# A nanobody against a Brevundimonas endonuclease domain

The binder covers a strand and neighbouring helical surface of an endonuclease domain-containing protein from Brevundimonas vesicularis. The strand offers backbone hydrogen bonds, while the helices mix hydrophobic and polar side chains.

Target: MSLPEVLIWQRIRGHGFRRQHALGVFILDFYRAKDRLCIEIDGQQHDLARDARRDAWLADKDVRTIRIPATAVLNDPDAVAEFILSL

Starting nanobody: QVQLVESGGGLAQAGGSLRLSCAASGRTSNYPIFAWFRQPPGKEREFVAAGFWSISRTYYADSVKGRFTISRDNAKNTVYLQMNSLKPEDTAVYYCAAGNTYDYDSPSGYDYWGQGTQVTVSS

Computed backbone of the complex, before any changes:
């Protein structure tokens, strides 16, 4: 796990999330099965077209996706965690 | 599928106030982050303010801090922008936006946009 992923995990563990959850061909950074919530930490240059296909595939499975830039986590991991846990 | 409809724009004098509203409908729970952007004449769209449906945290562009207040009414599914101490530089089309990306000050983080409402501030 990357540093941003570690920082988030430290704050959301014990709140129903699983790390590195496999779903189809995708590995989800954090997944809460109770309400089918995926949290994605975007830590590298991303392909907007590929992201759109991934998001559409997940939405077809009733998985809502919330995306978080790695820089936002590094800037204020507590604020990001507060937001995630409010979902 | 989120629909956003802005209202409350118009003409104001410098030093005056306006209150913008943004009515949201559709699958808004999938898009928990909301924002106001503005496009001044001849310029690119710029960030104004952002907030969240589920927490009280807010963010502002430096140019509007202390003058503008973003808020929401969850029961009405409506976002507001209270604009005080208006300046001619605040003249712009104001857009409400909704997104699922915690990149609150970037237009690319928002999937749905309203049609915009014109704000004109005369000196």
């Amino acid at each position: 796990m990357s540093l941003p992923e570690v920082l988030i995990w430290q704050r959301i563990r014990g709140h129903g999330f699983r790390r590195q959850h496999a779903l189809g061909v995708f590995i989800l950074d954090f997944y809460r099965a109770k309400d089918r919530l995926c949290i994605e930490i975007d830590g590298q240059q991303h392909d907007l077209a590929r992201d759109a296909r991934r998001d559409a595939w997940l939405a077809d499975k009733d998985v809502r996706t919330i995306r978080i830039p790695a820089t936002a986590v590094l800037n204020d991991p507590d604020a990001v965690a507060e937001f995630i846990l409010s979902l | 599928q989120v629909q956003l409809v802005e209202s409350g724009g118009g003409l104001a004098q410098a030093g005056g106030s306006l209150r913008l509203s943004c009515a949201a409908s559709g699958r808004t729970s999938n898009y928990p982050i909301f924002a106001w952007f503005r496009q001044p004449p001849g310029k690119e769209r710029e960030f104004v303010a952002a907030g969240f449906w589920s927490i009280s945290r807010t963010y502002y562009a430096d140019s509007v801090k202390g003058r503008f207040t973003i808020s929401r009414d969850n029961a009405k599914n409506t976002v507001y922008l209270q604009m005080n101490s208006l300046k001619p530089e605040d003249t712009a089309v104001y857009y409400c936006a909704a997104g699922n990306t915690y990149d609150y000050d970037s237009p690319s983080g928002y999937d749905y946009w309203g049609q915009g409402t014109q704000v004109t501030v005369s000196s």

Numbering is sequential along each chain, with no antibody scheme applied. All structures and outcomes here are computed, and no affinity has been measured. Each mutant is built on, and compared with, the baseline: the best design so far. Substitutions are always in the binder.

## CDR1 and CDR2 on the target's strand and helix

We begin with P32Y and D103N. Binder P32 rests on target I66, F83 and L87, and D103 on target P69. Predicted affinity goes down. Y32 trades I66 for a hydrogen bond and packing with R64, and binder S29 loses its bond to that arginine. N103 keeps P69, so the bulky tyrosine is the likelier cause.

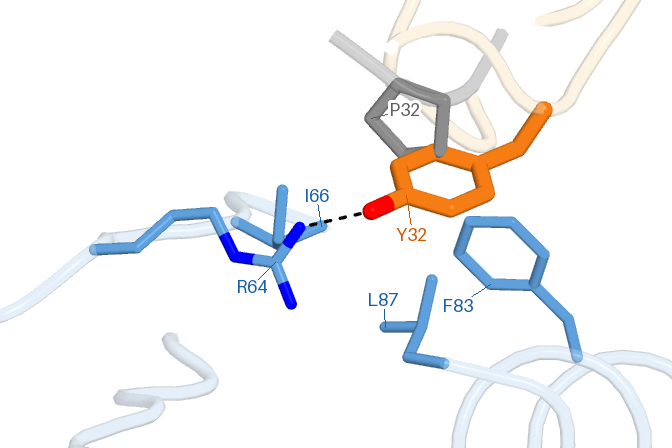
P32Y beside target R64, I66, F83 and L87, with the old side chain gray, the new one orange and target residues blue. Only one of the repeated predictions is pictured each time, with dashes for its possible hydrogen bonds; the text goes by what most predictions agree on, which may be fewer bonds.

Next come I55R and Y59L. Binder I55 lies against target E82 and F83, while Y59 grazes A79. Modelled affinity decreases relative to the baseline. R55 only brushes the helix, forming no salt bridge with E82, and L59 has no stable contact. Lost hydrophobic packing may be responsible.

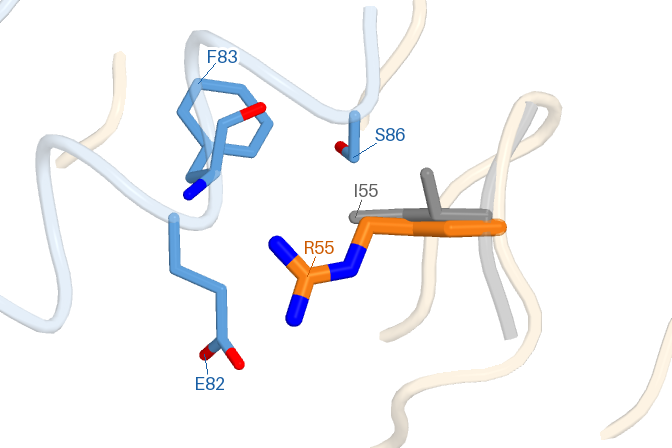
I55R near target E82, F83 and S86, with the old binder overlaid on the new pose.

S29Q, P32T and N100T alter the hydrophobic contact at 32 and two links to the target strand: S29 bonds to R64, and N100 to the backbone of T65 and R67. The combination is predicted to be strongly destabilizing for binding. Those hydrogen bonds vanish and T32 misses I66, which probably loosens the binder's hold on the strand.

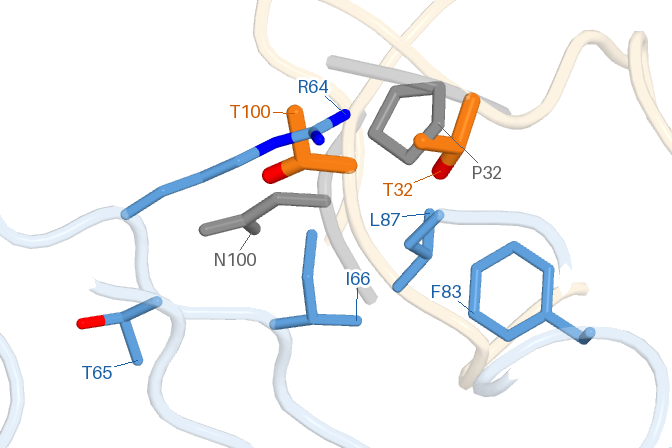
P32T and N100T with target R64, T65, I66, F83 and L87.

F52Y, S54A and I55T all fall in CDR2, where F52 and I55 cover target F83 and S54 hydrogen-bonds to S86. Predicted binding trails the baseline by a wide margin. No reliable pose emerges, so we can only suspect the lost serine hydroxyl or the added polarity around F83.

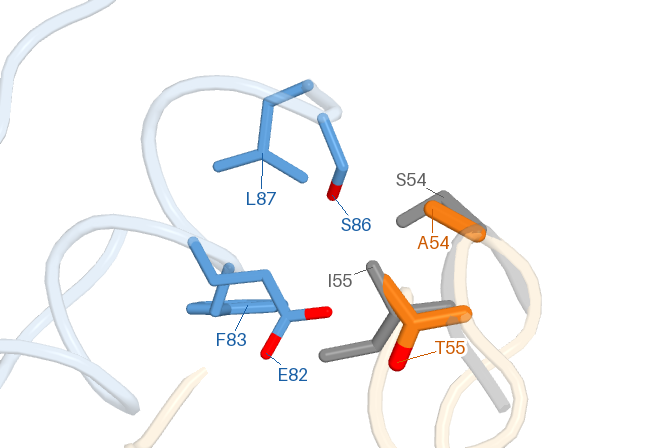
I55T and S54A overlaid on the earlier pose, near target E82, F83, S86 and L87.

Now F52Y is paired with N100F, changing a ring on target F83 and an amide bonded to the strand. This sharply lowers expected affinity, and the model cannot place the binder with confidence. Phenylalanine cannot reproduce asparagine's side-chain hydrogen bonding, although F52Y remains a suspect too.

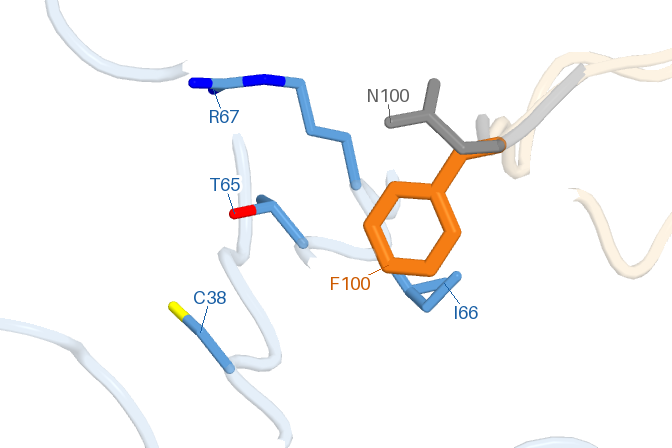
N100F overlaid on the earlier pose, beside target C38, T65, I66 and R67.

In the I33V, I55S and R57I mutant, both original isoleucines touch target F83, and R57 lies on A79 and forms a salt bridge with E82. Computed affinity falls. I57 keeps A79 without the bridge, while V33 and S55 both leave F83. Thinner coverage of that ring is one plausible explanation.

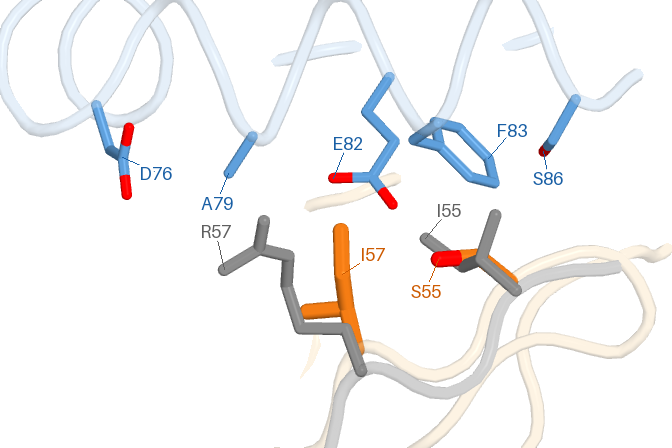
R57I and I55S with target D76, A79, E82, F83 and S86.

## CDR3 and its neighbouring loops

Consider N30S with Y102V. Binder N30 skims target R64 and I66, whereas Y102 pairs its backbone with R67 and nestles among I68, A72, V80 and F83. Predicted affinity drops far below the baseline, leaving no trustworthy pose. Valine is probably too short to fill the tyrosine's hydrophobic site.

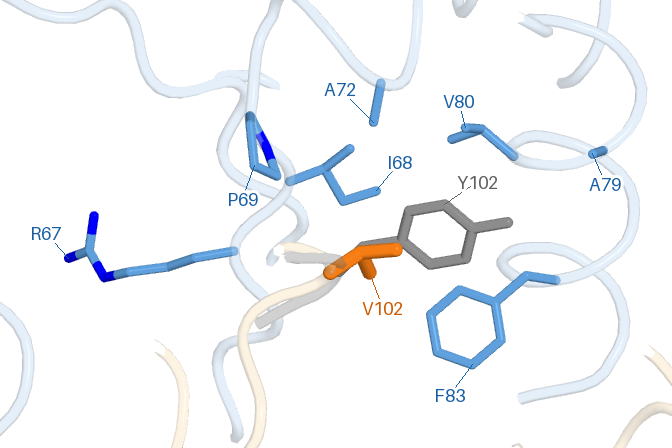
Y102V with target R67, I68, P69, A72, A79, V80 and F83.

S29E, I55H and T101Q replace residues that touch target R64, the E82–F83 pair and R67, respectively. The mutant is predicted to be roughly neutral for binding. E29 keeps the R64 bond, which uses backbone, and Q101 only grazes R67. H55 packs on F83 and S86 and hydrogen-bonds to S86, perhaps making up for the isoleucine.

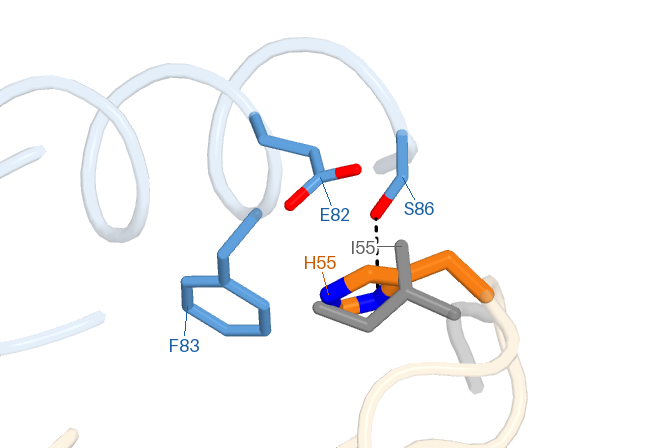
I55H beside target E82, F83 and S86.

F52V, Y59M and N100M change the ring on target F83, a faint A79 contact and a link to the strand. Modelled binding lags far behind the baseline, and the pose is uncertain. Valine offers less packing surface and methionine lacks the amide; either could matter.

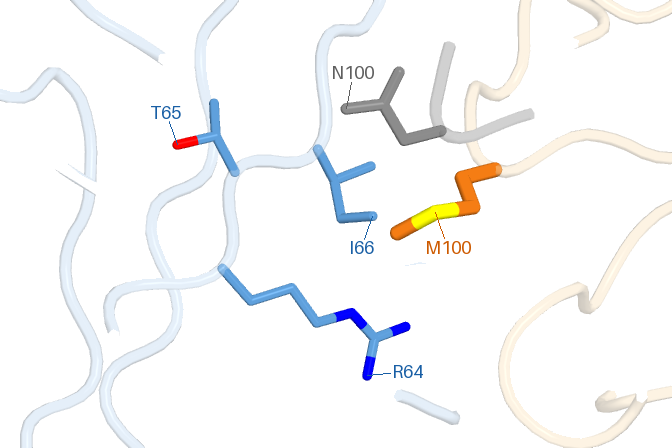
N100M near target R64, T65 and I66.

Take I55L with G109A. Binder I55 sits on target E82 and F83, and G109 has no lasting contact. The pair increases predicted affinity and becomes the baseline. L55 keeps both partners and adds S86, suggesting that leucine's shape suits this helix. A109 stays off the target but could contribute indirectly.

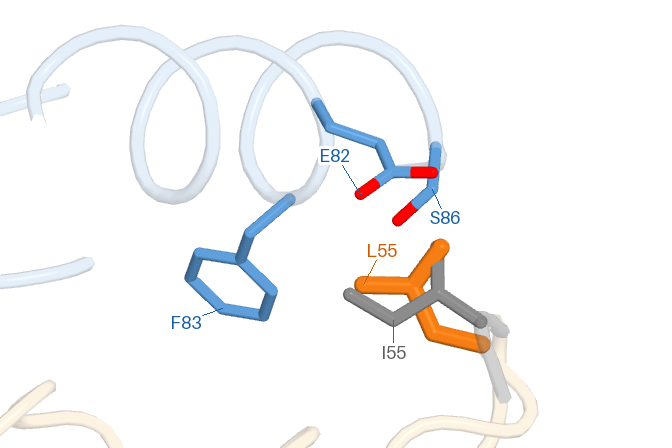
I55L against target E82, F83 and S86.

In this baseline, binder N30 leans on target R64 and T101 on R67. With N30G and T101S, expected affinity goes down. The pose shifts: G30 makes a backbone bond with S86, while the S29–R64 and S54–S86 bonds and the P32–I66 contact disappear. The new arrangement apparently fails to repay those losses.

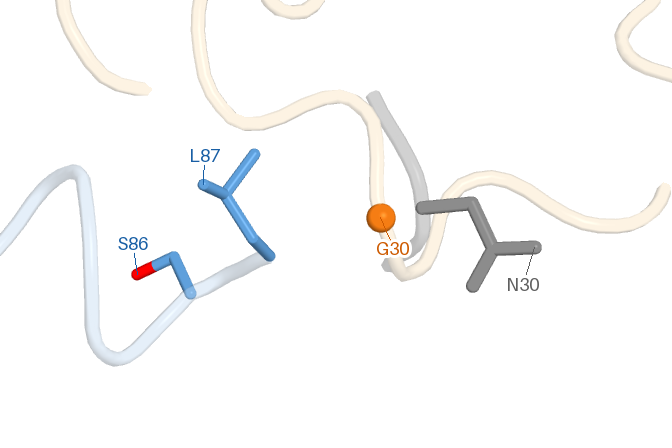
N30G near target S86 and L87, with the old binder overlaid on the new pose.

Y31Q, I33V and T101S replace a tyrosine with no persistent contact, an isoleucine on target F83 and the threonine on R67. Predicted affinity rises above the baseline, and all three are carried forward. Q31 remains off the target, and V33 and S101 only skim their partners, so the contacts do not explain the gain.

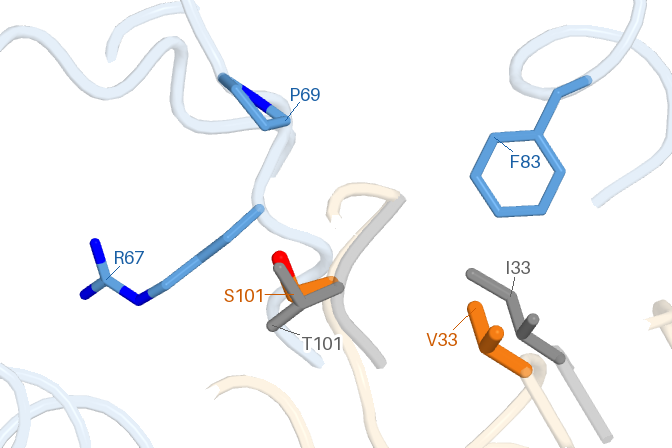
T101S and I33V with target R67, P69 and F83.

P32N, S101V and Y102F alter the proline on target I66, F83 and L87, a light R67 contact, and the tyrosine in the hydrophobic site. The set is computed to destabilize binding greatly, and no dependable pose results. Asparagine may suit the proline's nonpolar neighbours poorly, but we cannot separate that from the missing tyrosine hydroxyl or the valine.

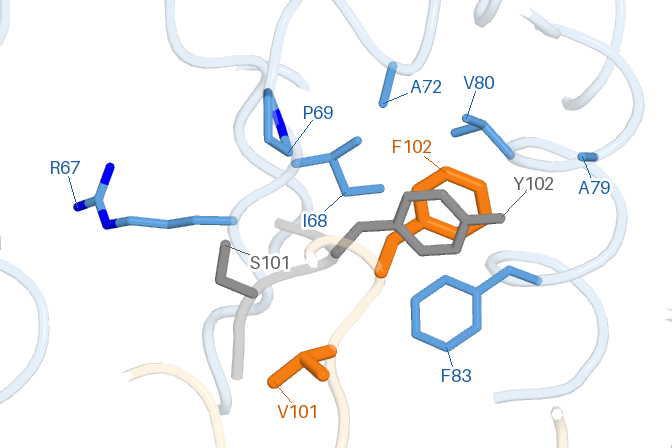
Y102F and S101V with target R67, I68, P69, A72, V80 and F83.

S101V, Y102L and S108G revisit two of those positions and remove a serine that brushes target L48. Predicted binding falls well short of the baseline. V101 packs on R67 and P69, and G108 loses touch. L102 keeps the backbone bond but no longer reaches A72, suggesting that the site needs tyrosine's length.

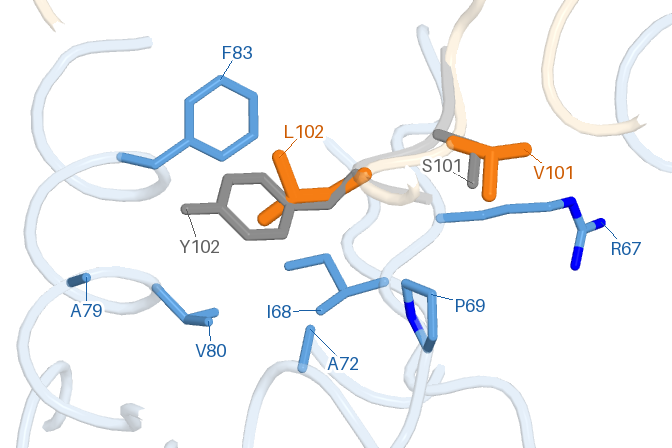
Y102L and S101V with target R67, I68, P69, A72, V80 and F83.

## The helix face and the rim

L55Q, R57F and N100Y replace the leucine on the target helix, the arginine bridging to E82 and the asparagine on the strand. Together they greatly reduce modelled affinity, and the binder's placement is unresolved. The loss of the amide at 100 fits the earlier mutants, though it is not isolated here.

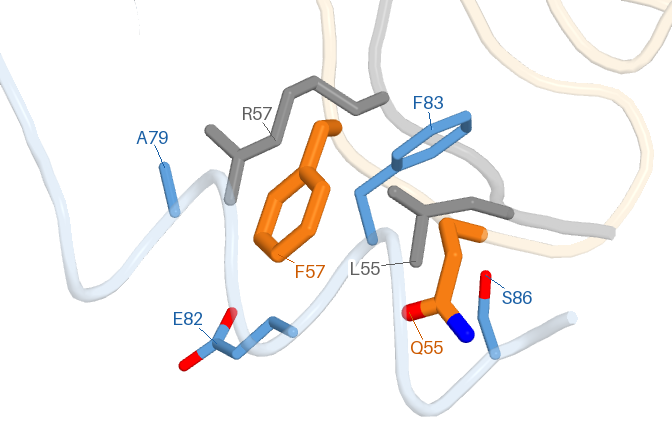
L55Q and R57F near target A79, E82, F83 and S86.

Next are N30G, R57T and D111A. Binder N30 grazes target R64 and I66, R57 contacts A79 and E82, and D111 has no regular partner. Predicted affinity goes up, giving a new baseline. G30 lightly touches the strand, while T57 and A111 make no stable contact. The contacts leave the gain unexplained, but the salt bridge appears dispensable, and N30G has now accompanied both a loss and a gain.

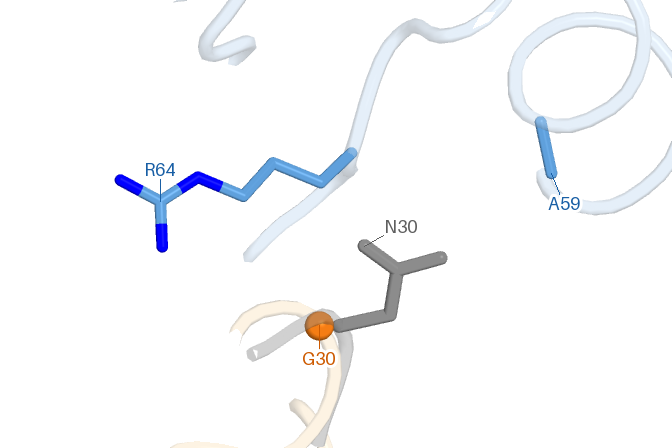
N30G near target A59 and R64.

L55G, D103E and S106L change the leucine on target E82, F83 and S86, the aspartate on P69 and a serine away from the target. Expected affinity decreases steeply. E103 keeps P69 and gains a hydrogen bond to H46, while G55 and L106 have no lasting contact. Losing leucine's packing probably outweighs the new bond.

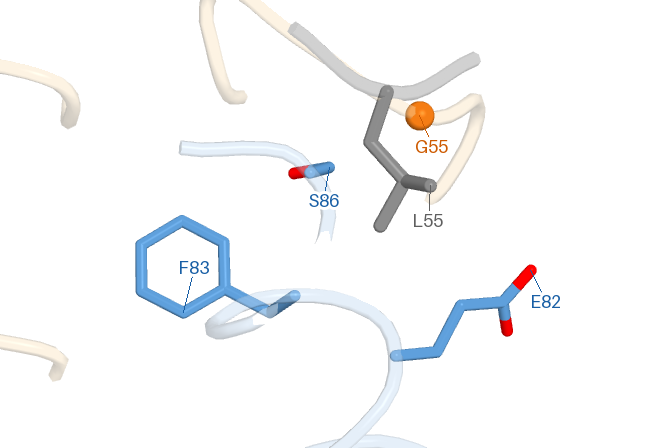
L55G beside target E82, F83 and S86.

G30L and S101E enlarge two residues that lightly touch the target strand, at R64–I66 and R67. The prediction is a large destabilization of binding. The binder moves: L30 meets A59, P32 leaves F83 and L87, and S54 loses its bond to S86. E101 forms no salt bridge with R67. Added bulk may displace the loops.

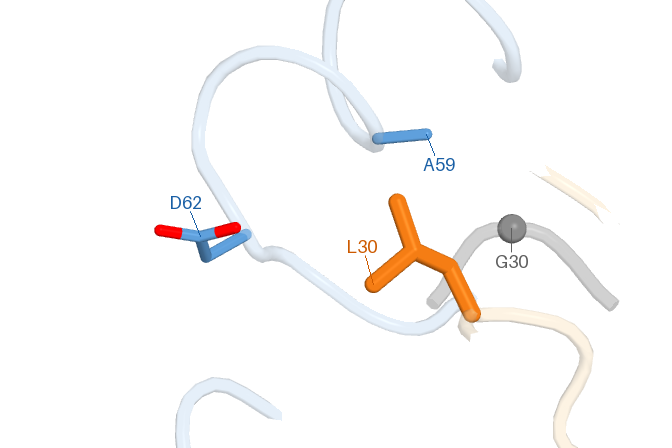
G30L near target A59 and D62, with the old binder overlaid on the new pose.

G30S, S54F and S108T replace the glycine beside the strand, the serine bonded to target S86 and the serine skimming L48. Computed binding trails the baseline substantially. S30 grazes I66 and T108 packs on L48. F54 still touches S86 but cannot hydrogen-bond to it, a plausible cost.

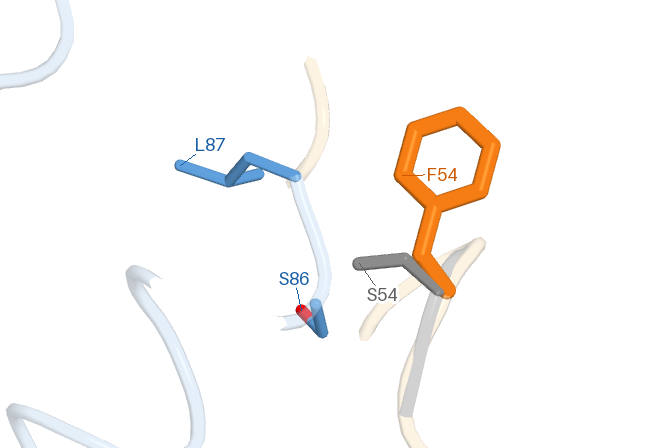
S54F beside target S86 and L87.

## The whole interface

The best design carries N30G, Y31Q, I33V, I55L, R57T, T101S, G109A and D111A. Its modelled interface is confident, and it is predicted to bind far better than the start.

Final nanobody: QVQLVESGGGLAQAGGSLRLSCAASGRTSGQPVFAWFRQPPGKEREFVAAGFWSLSTTYYADSVKGRFTISRDNAKNTVYLQMNSLKPEDTAVYYCAAGNSYDYDSPSAYAYWGQGTQVTVSS

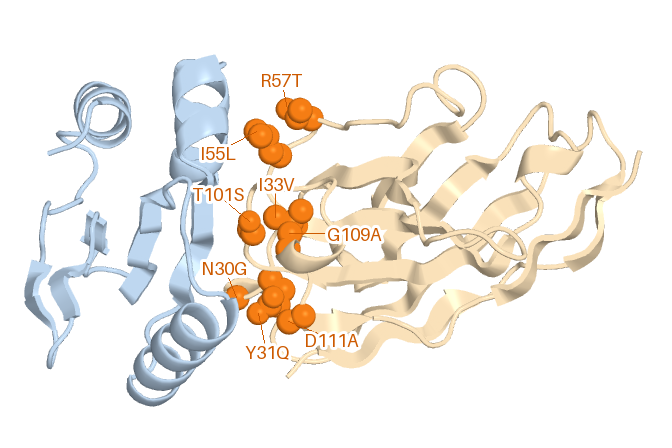
The final complex, with the target pale blue, the binder pale orange and side chains that differ from the start as orange spheres.

Because substitutions always come in groups, preferences at single positions are inferences. The predictions favor hydrophobic cover around target F83: compact proline at binder 32, phenylalanine at 52, leucine at 55 and tyrosine at 102, which also reaches I68, A72 and V80. Histidine appears tolerable at 55.

They also favor hydrogen bonds around that core. Binder N100 uses its amide near target D55 and T65, the backbones of N100 and Y102 pair with R67, S29 holds R64 through a backbone bond, and S54 bonds to S86. D103 rests on P69. Small residues at 30 and 101 fit the best design, and no salt bridge to E82 seems necessary.

The predictions argue against replacing P32, F52, S54, N100 or Y102, putting a tiny or long polar residue at 55, or adding bulk at 30. A new contact at the rim seems to be worth little when packing in the core is lost.